User: A tyrosine stands out on a helical face of my target, the polymerase nucleotidyl transferase domain-containing protein from Flavobacteriales. How does my 67-residue minibinder meet it?

Target sequence: MLKFNNLGHLVPNKPISSDIIELEKYFVIEYSSIERSKIFEQYLRYSSDLKKICGDIEIKQWINGSFISRSQPRPNDIDLVSFIDKDIIQTLGEELKPFTYPSCKNVYHGVDAYLTESNDSIADYNMAYWHHQFDTTKRNLRNGKKLPKGFLEIIY

Starting binder sequence: QTQDEKDDIEQERFKARLKALLDRIKELKENMDDPENVDKLKKALDELKKVMQEYDDFLVKRAARQQ

A model of the two together, with the target as the first chain:
């Protein structure tokens, strides 16, 4: 069961194990808008296509941004990073261009996605980098503060 | 001063340590021609692993207090 603070942000302030069913329940069904439904459909298409091109392997995906908050009913996008085997990234090369920023936003409308290596010699660096990016809000321009928040981890 | 304010300060300190390490690792990766930087990179990655574990321990304790 996903939990939110009084500002509509996920808690606890770390990666939260979830799945696509919970993602839809809390951010499309229970917190509805046309924008959210359209983004979620593109997210499903993105995630399915990525899994196919990678050879139907298990993929770890971290999801962030206003889509996974209850503070913005009409988000512009869903933010995510997918952790992909280094050898697969090297083999596919330019075939992965539609699955990462900037191209992904045009191919999968509203999907603001990145790919990162899951098992390179610096795998701990990649996880630490994205954890650091995702575990606070953007800096509030009025007071300069970044607020702690959780984000979703989906393995599919 | 509340526990939540103390936790915010401690978390900012962790995130600043992590950012400095992440920035340093990026610079070392870009300058691997110097063999001294290969050794420094390994040490920095080891430190990152330790700091990330400390940070995760902090986040678990903070989450428990928010229940």
């Amino acid at each position: 069961m996903l939990k939110f603070n009084n500002l509509g942000h996920l808690v606890p302030n770390k990666p939260i194990s979830s799945d696509i069913i919970e993602l839809e329940k809390y951010f499309v069904i229970e917190y509805s808008s046309i924008e959210r439904s359209k983004i979620f459909e593109q997210y499903l298409r993105y995630s399915s296509d990525l899994k196919k091109i990678c050879g139907d392997i298990e993929i770890k995906q971290w999801i962030n941004g206003s889509f996974i908050s209850r503070s913005q009913p009409r988000p512009n996008d869903i933010d995510l990073v997918s952790f992909i085997d280094k050898d697969i990234i090297q083999t596919l090369g330019e075939e992965l261009k539609p699955f990462t920023y900037p191209s992904c936003k045009n191919v999968y409308h509203g999907v603001d996605a990145y790919l990162t290596e899951s098992n390179d010699s610096i795998a701990d660096y990649n996880m630490a980098y994205w954890h650091h990016q995702f575990d606070t809000t953007k800096r509030n321009l009025r007071n300069g503060k970044k607020l702690p928040k959780g984000f979703l981890e989906i393995i599919y | 001063q509340t526990q939540d304010e103390k936790d915010d300060i401690e978390q900012e300190r962790f995130k600043a340590r992590l950012k400095a390490l992440l920035d340093r690792i990026k610079e070392l990766k870009e300058n691997m021609d110097d063999p001294e930087n290969v050794d420094k990179l390994k040490k920095a990655l080891d430190e990152l692993k330790k700091v990330m574990q400390e940070y995760d321990d902090f986040l678990v304790k903070r989450a428990a207090r928010q229940q």

Reply: Every structure and binding effect here is computed, so read each as a prediction rather than a measurement. That tyrosine is the target's Y125, which forms a helical patch with A128, Y129, H131 and H132. The binder lays two helices against it, with L22 and I25 coming from the first and L48 and M52 from the second. The site extends to the target's I122, D135 and a loop carrying P12, N13 and K14.

User: The binder's D56, in the second helix, forms a salt bridge with the target's K14. What does D56W do?

Reply: Predicted affinity falls sharply from the starting design, and the variant has no reliable placement on the target. Tryptophan removes the negative charge that pairs with K14 and adds a large ring, either of which could be responsible.

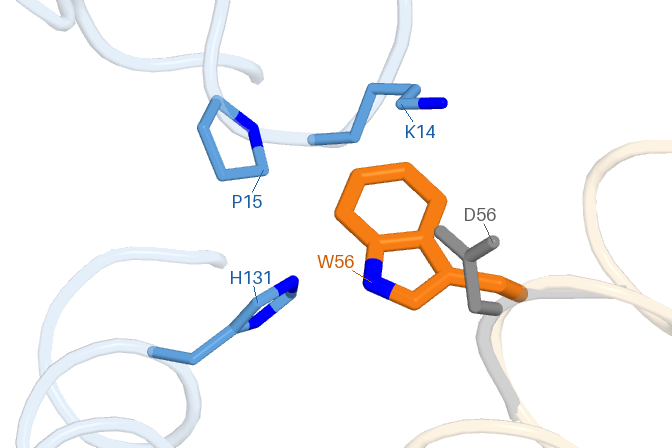
D56W overlaid on the earlier design's pose near the target's K14, P15 and H131, with the old side chain gray, the new one orange and target residues blue. These views use one predicted model apiece and draw its polar contacts as dashes; the discussion ignores those that don't recur across predictions.

User: Next to it, the binder's D57 has no consistent contact with the target. What about D57E?

Reply: This design is inferior by the score, and its position on the target is uncertain. Glutamate keeps the charge and adds only a methylene group, so the contacts offer no explanation.

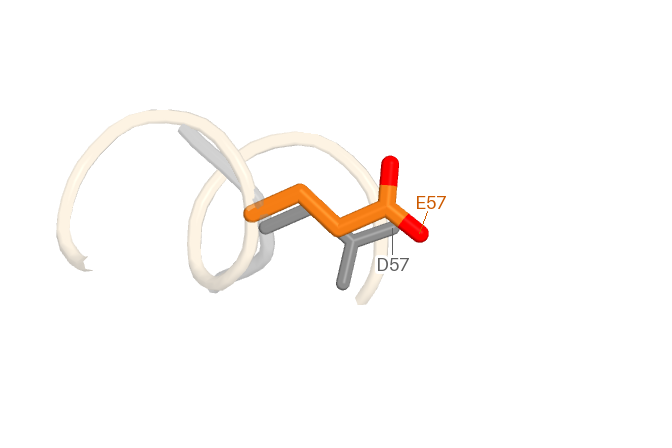
D57E, with no target residue near enough to draw.

User: And D8E? The binder's D8, early in the first helix, also lacks a steady partner on the target.

Reply: That substitution is predicted to be damaging, and no dependable complex emerges. Again the cause is unclear, since there is no regular contact to break.

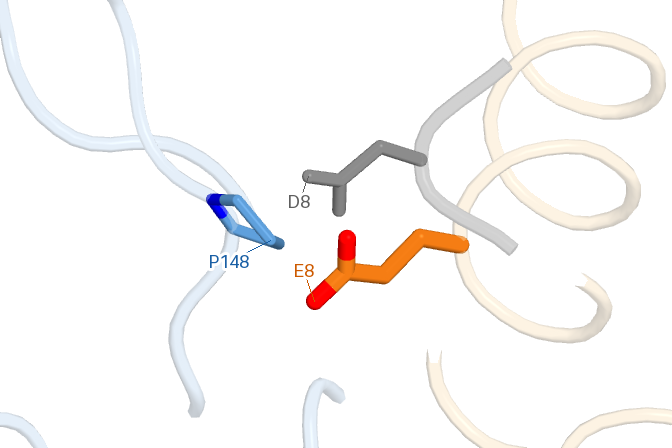
D8E beside the target's P148.

User: Suppose the binder's D56, the partner of target K14, takes an aliphatic side chain with D56L.

Reply: Predicted affinity decreases, though less than with tryptophan, and the binding arrangement is unresolved. Leucine is close to aspartate in shape but uncharged. The lost salt bridge is therefore a plausible cost in both designs, with tryptophan's bulk perhaps adding to it.

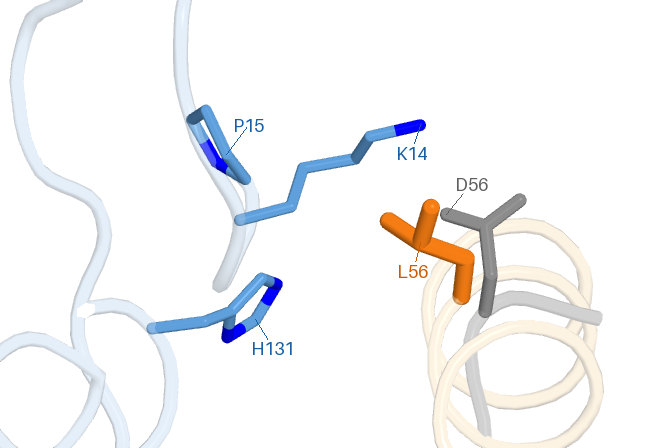
D56L overlaid on the earlier design's pose, with the target's K14, P15 and H131.

User: Near the end of the second helix, the binder's A63 rests against the target's P12. How does A63V fare?

Reply: The modelled interface deteriorates, leaving no trustworthy pose. Valine branches next to the backbone, so it may crowd the proline, and it is also less suited to a helix than alanine.

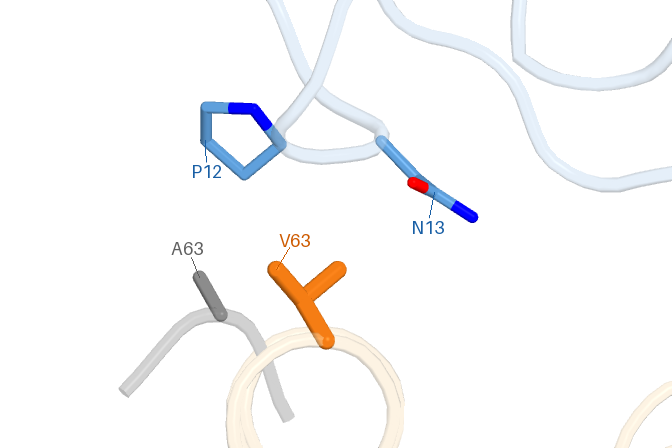
A63V with the target's P12 and N13.

User: The binder's L22, in the first helix, nestles among the target's Y125, A128, Y129 and H132. What happens with L22I?

Reply: Predicted affinity drops steeply, and the binder no longer settles convincingly on the target. Isoleucine matches leucine in size and hydrophobicity but branches closer to the backbone. That suggests this hollow among aromatic rings demands a particular shape.

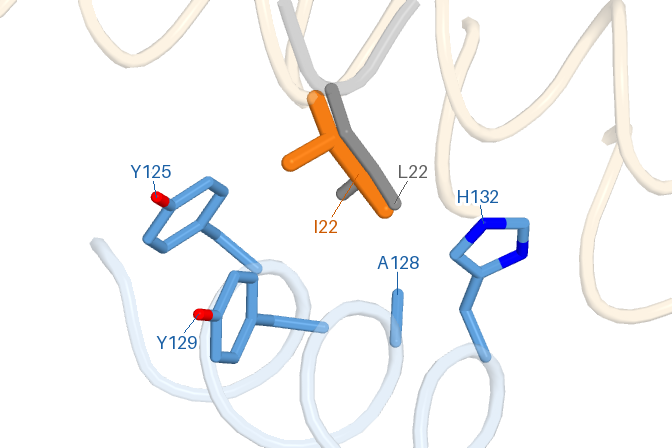
L22I among the target's Y125, A128, Y129 and H132.

User: From the second helix, the binder's L48 touches the target's Y125 and A128. What is the effect of L48F?

Reply: It is predicted to be severely damaging, with no credible docked structure. An aromatic ring might seem a good neighbor for Y125, but the space beside the target helix probably cannot take something so broad and rigid.

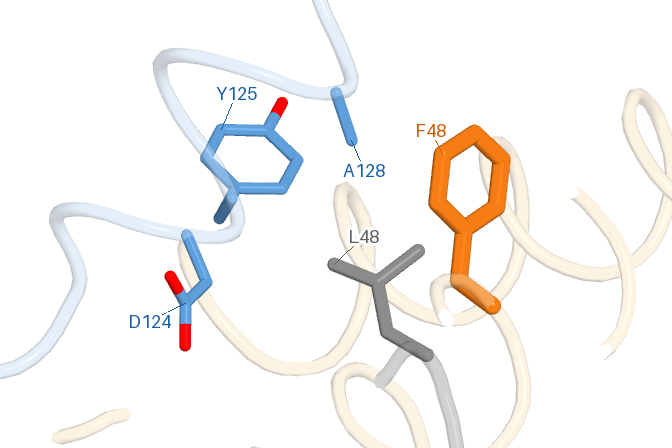
L48F beside the target's D124, Y125 and A128.

User: What about L22M, at the binder leucine surrounded by the target's Y125, A128, Y129 and H132?

Reply: The design is inferior by the score, though by less than L22I, and its contacts cannot be assigned with confidence. Flexible methionine may adapt better than isoleucine while still failing to fill the hollow as leucine's forked tip does.

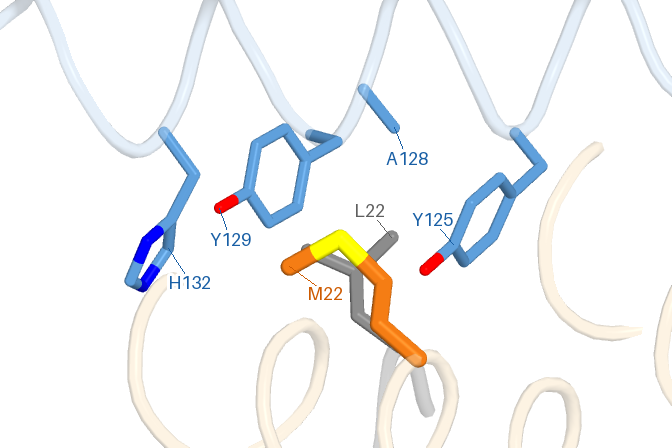
L22M with the target's Y125, A128, Y129 and H132.

User: And L48Y, where the binder's leucine lies against the target's Y125 and A128?

Reply: The modelled interface deteriorates badly, and no clear binding mode remains. Tyrosine shares phenylalanine's ring, so the two results together point to limited room at this position. The added hydroxyl does not make up for it.

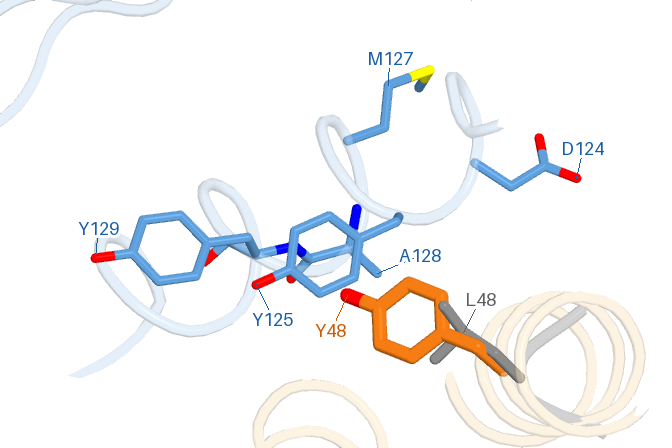
L48Y overlaid on the earlier design's pose, with the target's D124, Y125, M127, A128 and Y129.

User: L22K puts a charge where the binder's leucine meets the target's Y125, A128, Y129 and H132. What follows?

Reply: Predicted affinity falls a long way, and the pose is unreliable. Like the other replacements, lysine lacks leucine's shape, and it would probably also pay to bury its charge. The starting sequence remains the best design so far.

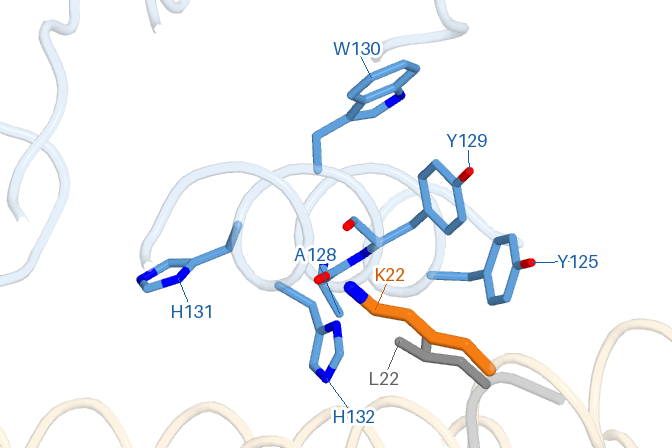
L22K overlaid on the earlier design's pose, with the target's Y125, A128, Y129, W130, H131 and H132.

User: The binder's K15, in the first helix, hydrogen-bonds with the target's H132 through backbone atoms, leans on H132 and T136, and forms a salt bridge with D135. What does K15N do?

Reply: Predicted affinity rises, making this the best design so far. The binder's N15 only grazes H132 and T136, and the hydrogen bonds and salt bridge are gone. The binder's Y55 also stops packing against the target's D135. These losses do not explain a gain, although a short polar side chain may simply be easier to accommodate here.

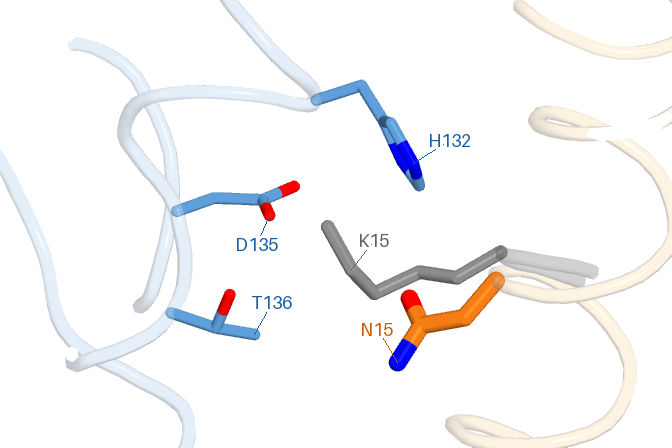
K15N near the target's H132, D135 and T136.

User: In that design, the binder's N15 just brushes the target's H132 and T136. What about N15Q?

Reply: Against the K15N design it is far inferior by the score, and the complex becomes uncertain. Glutamine offers the same amide on a longer arm, which may place it awkwardly. Length alone cannot be the whole story, because the still longer lysine supports a defined interface. N15 stays.

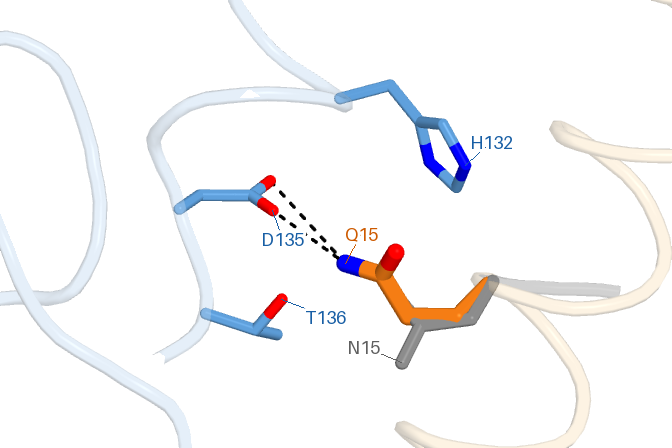
N15Q near the target's H132, D135 and T136.

User: With N15 in place, the binder's D56 still pairs with the target's K14. How does D56W behave in this background?

Reply: It is again predicted to be strongly damaging, without a dependable pose. The change at binder position 15 does not appear to lessen the preference for a small acid opposite K14.

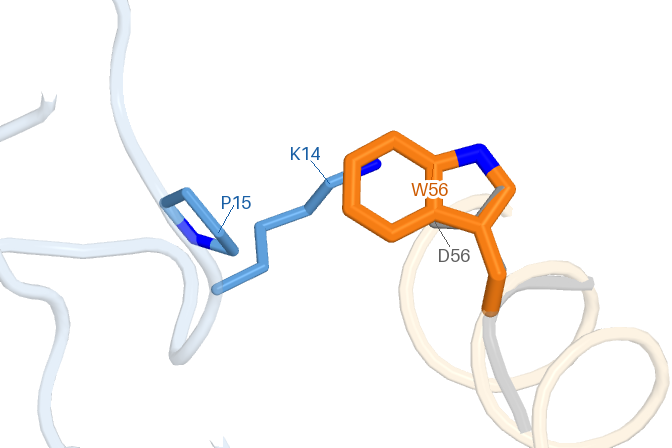
D56W in the K15N background, overlaid on the earlier design's pose, with the target's K14 and P15.

User: The binder's D34 lies in the loop between the helices and has no regular target contact. What does D34N do?

Reply: Predicted affinity increases, so the best design so far now carries K15N and D34N. The binder's N34 makes no steady target contact either. Removing a negative charge might affect the loop or the overall electrostatics, but the contacts do not account for the result.

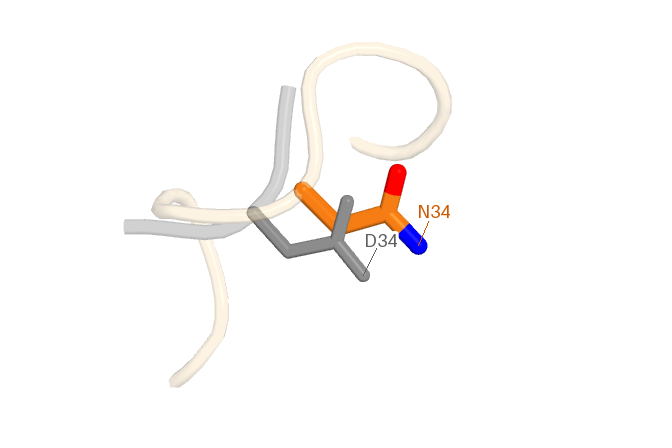
D34N, with no target residue close enough to show.

User: In the current design, the binder's L59 in the second helix lies against the target's N13 and K14. What about L59A?

Reply: The modelled interface improves greatly, and L59A joins the best design so far. A59 still touches N13 but no longer K14. New packing appears between binder D56 and target K14, binder Q11 and target P148, and binder K29 and target Y125. The likely reason is that leucine is too bulky against this polar loop, while alanine lets the whole binder seat more snugly.

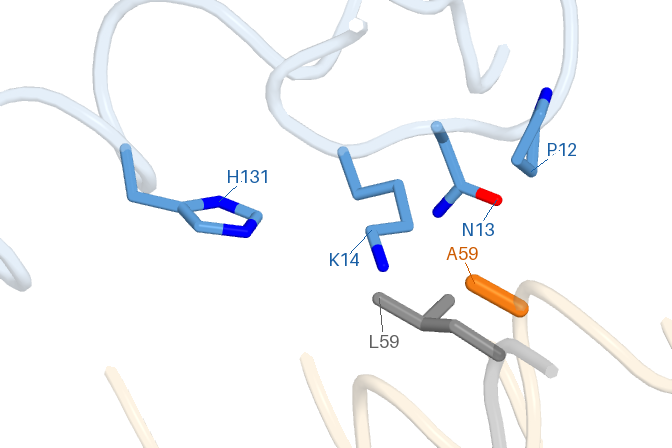
L59A with the target's P12, N13, K14 and H131.

User: The binder's D56 now packs against the target's K14 as well as forming the salt bridge. What does D56W do alongside A59?

Reply: Predicted affinity falls heavily once more, and the binder has no convincing placement. Any room freed by A59 does not rescue tryptophan, which fits the idea that the charge pair matters. D56 is retained.

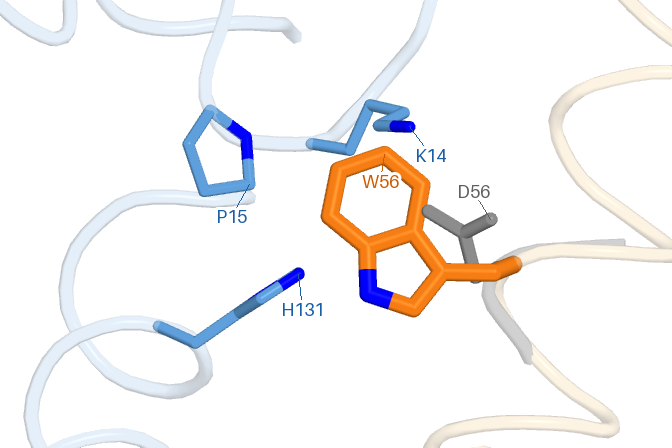
D56W in the L59A background, overlaid on the earlier design's pose, with the target's K14, P15 and H131.

User: The binder's K61, in the second helix, has no steady partner on the target. How about K61A?

Reply: It is predicted to be tolerated, with essentially no change. A61 stays clear of the target too, and alanine suits a helix, so little seems to be at stake. The best design so far keeps K61.

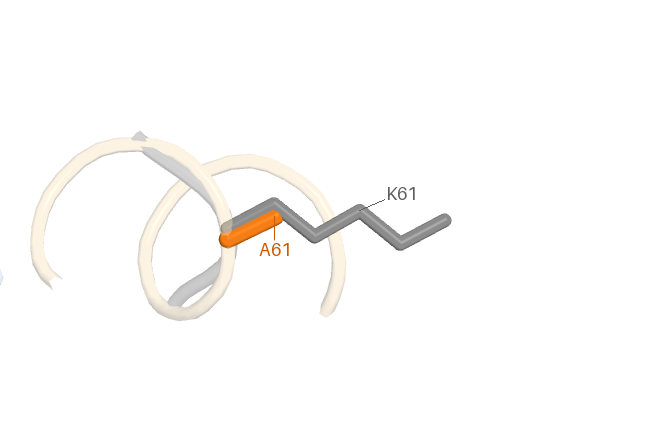
K61A, with no target residue within drawing range.

User: The binder's K19, in the first helix, now only skims the target's H132. What happens with K19H?

Reply: Predicted affinity is about level. H19 touches H132 just as lightly, while the binder's Q11 loses its packing on the target's P148. Such a marginal position probably asks little of its side chain. The substitution is not carried forward.

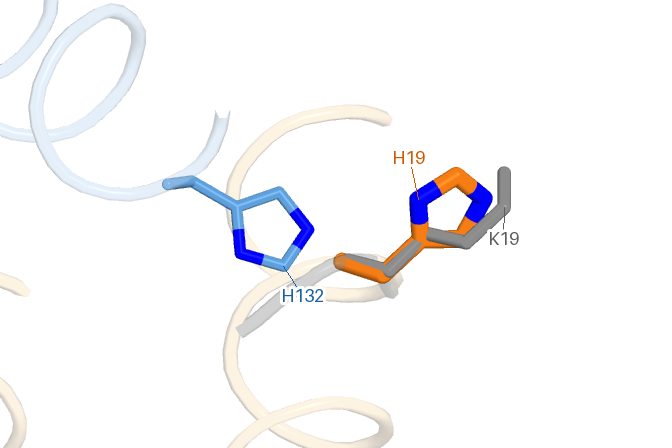
K19H beside the target's H132.

User: In the second helix, the binder's Y55 hydrogen-bonds to the target's N13 and D135 and packs against H131 and D135. What does Y55H do?

Reply: It is predicted to be tolerated, without a clear gain. H55 keeps a hydrogen bond to N13 and packs against it, but gives up H131 and D135. The binder's A63 gains contact with the target's V11, while its K29 leaves the target's Y125. The smaller polar ring seems to trade one set of contacts for another of similar worth, and Y55 stays.

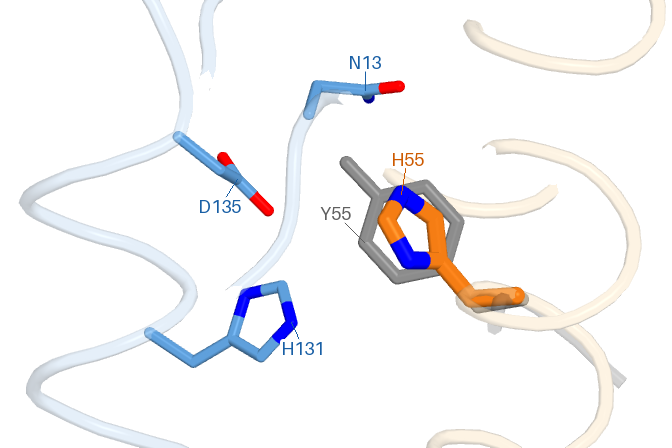
Y55H with the target's N13, H131 and D135.

User: Which design is best overall, and what does this target want from a binder?

Reply: The best design carries K15N, D34N and L59A. It is far superior to the start by the score, and its interface is modelled with confidence.

Final binder sequence: QTQDEKDDIEQERFNARLKALLDRIKELKENMDNPENVDKLKKALDELKKVMQEYDDFAVKRAARQQ

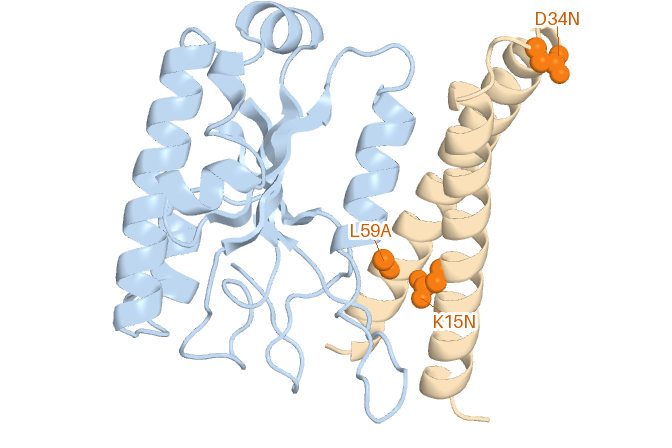
The whole final complex, with the target pale blue, the binder pale orange and the side chains that differ from the start as orange spheres.

The predictions favor a closely fitted aliphatic core against the target's helical patch. Leucine is preferred at binder position 22, among the target's Y125, A128, Y129 and H132, and at position 48, against Y125 and A128. The binder's I25, K29 and M52 extend this packing, and its K49 pairs with the target's D124, though no substitution tests these.

Along the target's P12, N13 and K14, the predictions favor small side chains on the binder: aspartate at 56 for the salt bridge, and alanine at 59 and 63. The binder's Q11 hydrogen-bonds to N13, as does either tyrosine or histidine at 55. Asparagine is preferred at binder positions 15 and 34, for reasons the contacts leave open, while 19 and 61 accept the substitutions tried.

On the binder, the predictions argue against isoleucine, methionine or lysine at 22, aromatic rings at 48, hydrophobic replacements at 56, extra bulk at 59 or 63, and glutamine at 15. Even the mild change from aspartate to glutamate at 8 or 57 is disfavored, so a position without target contacts is not automatically free to vary.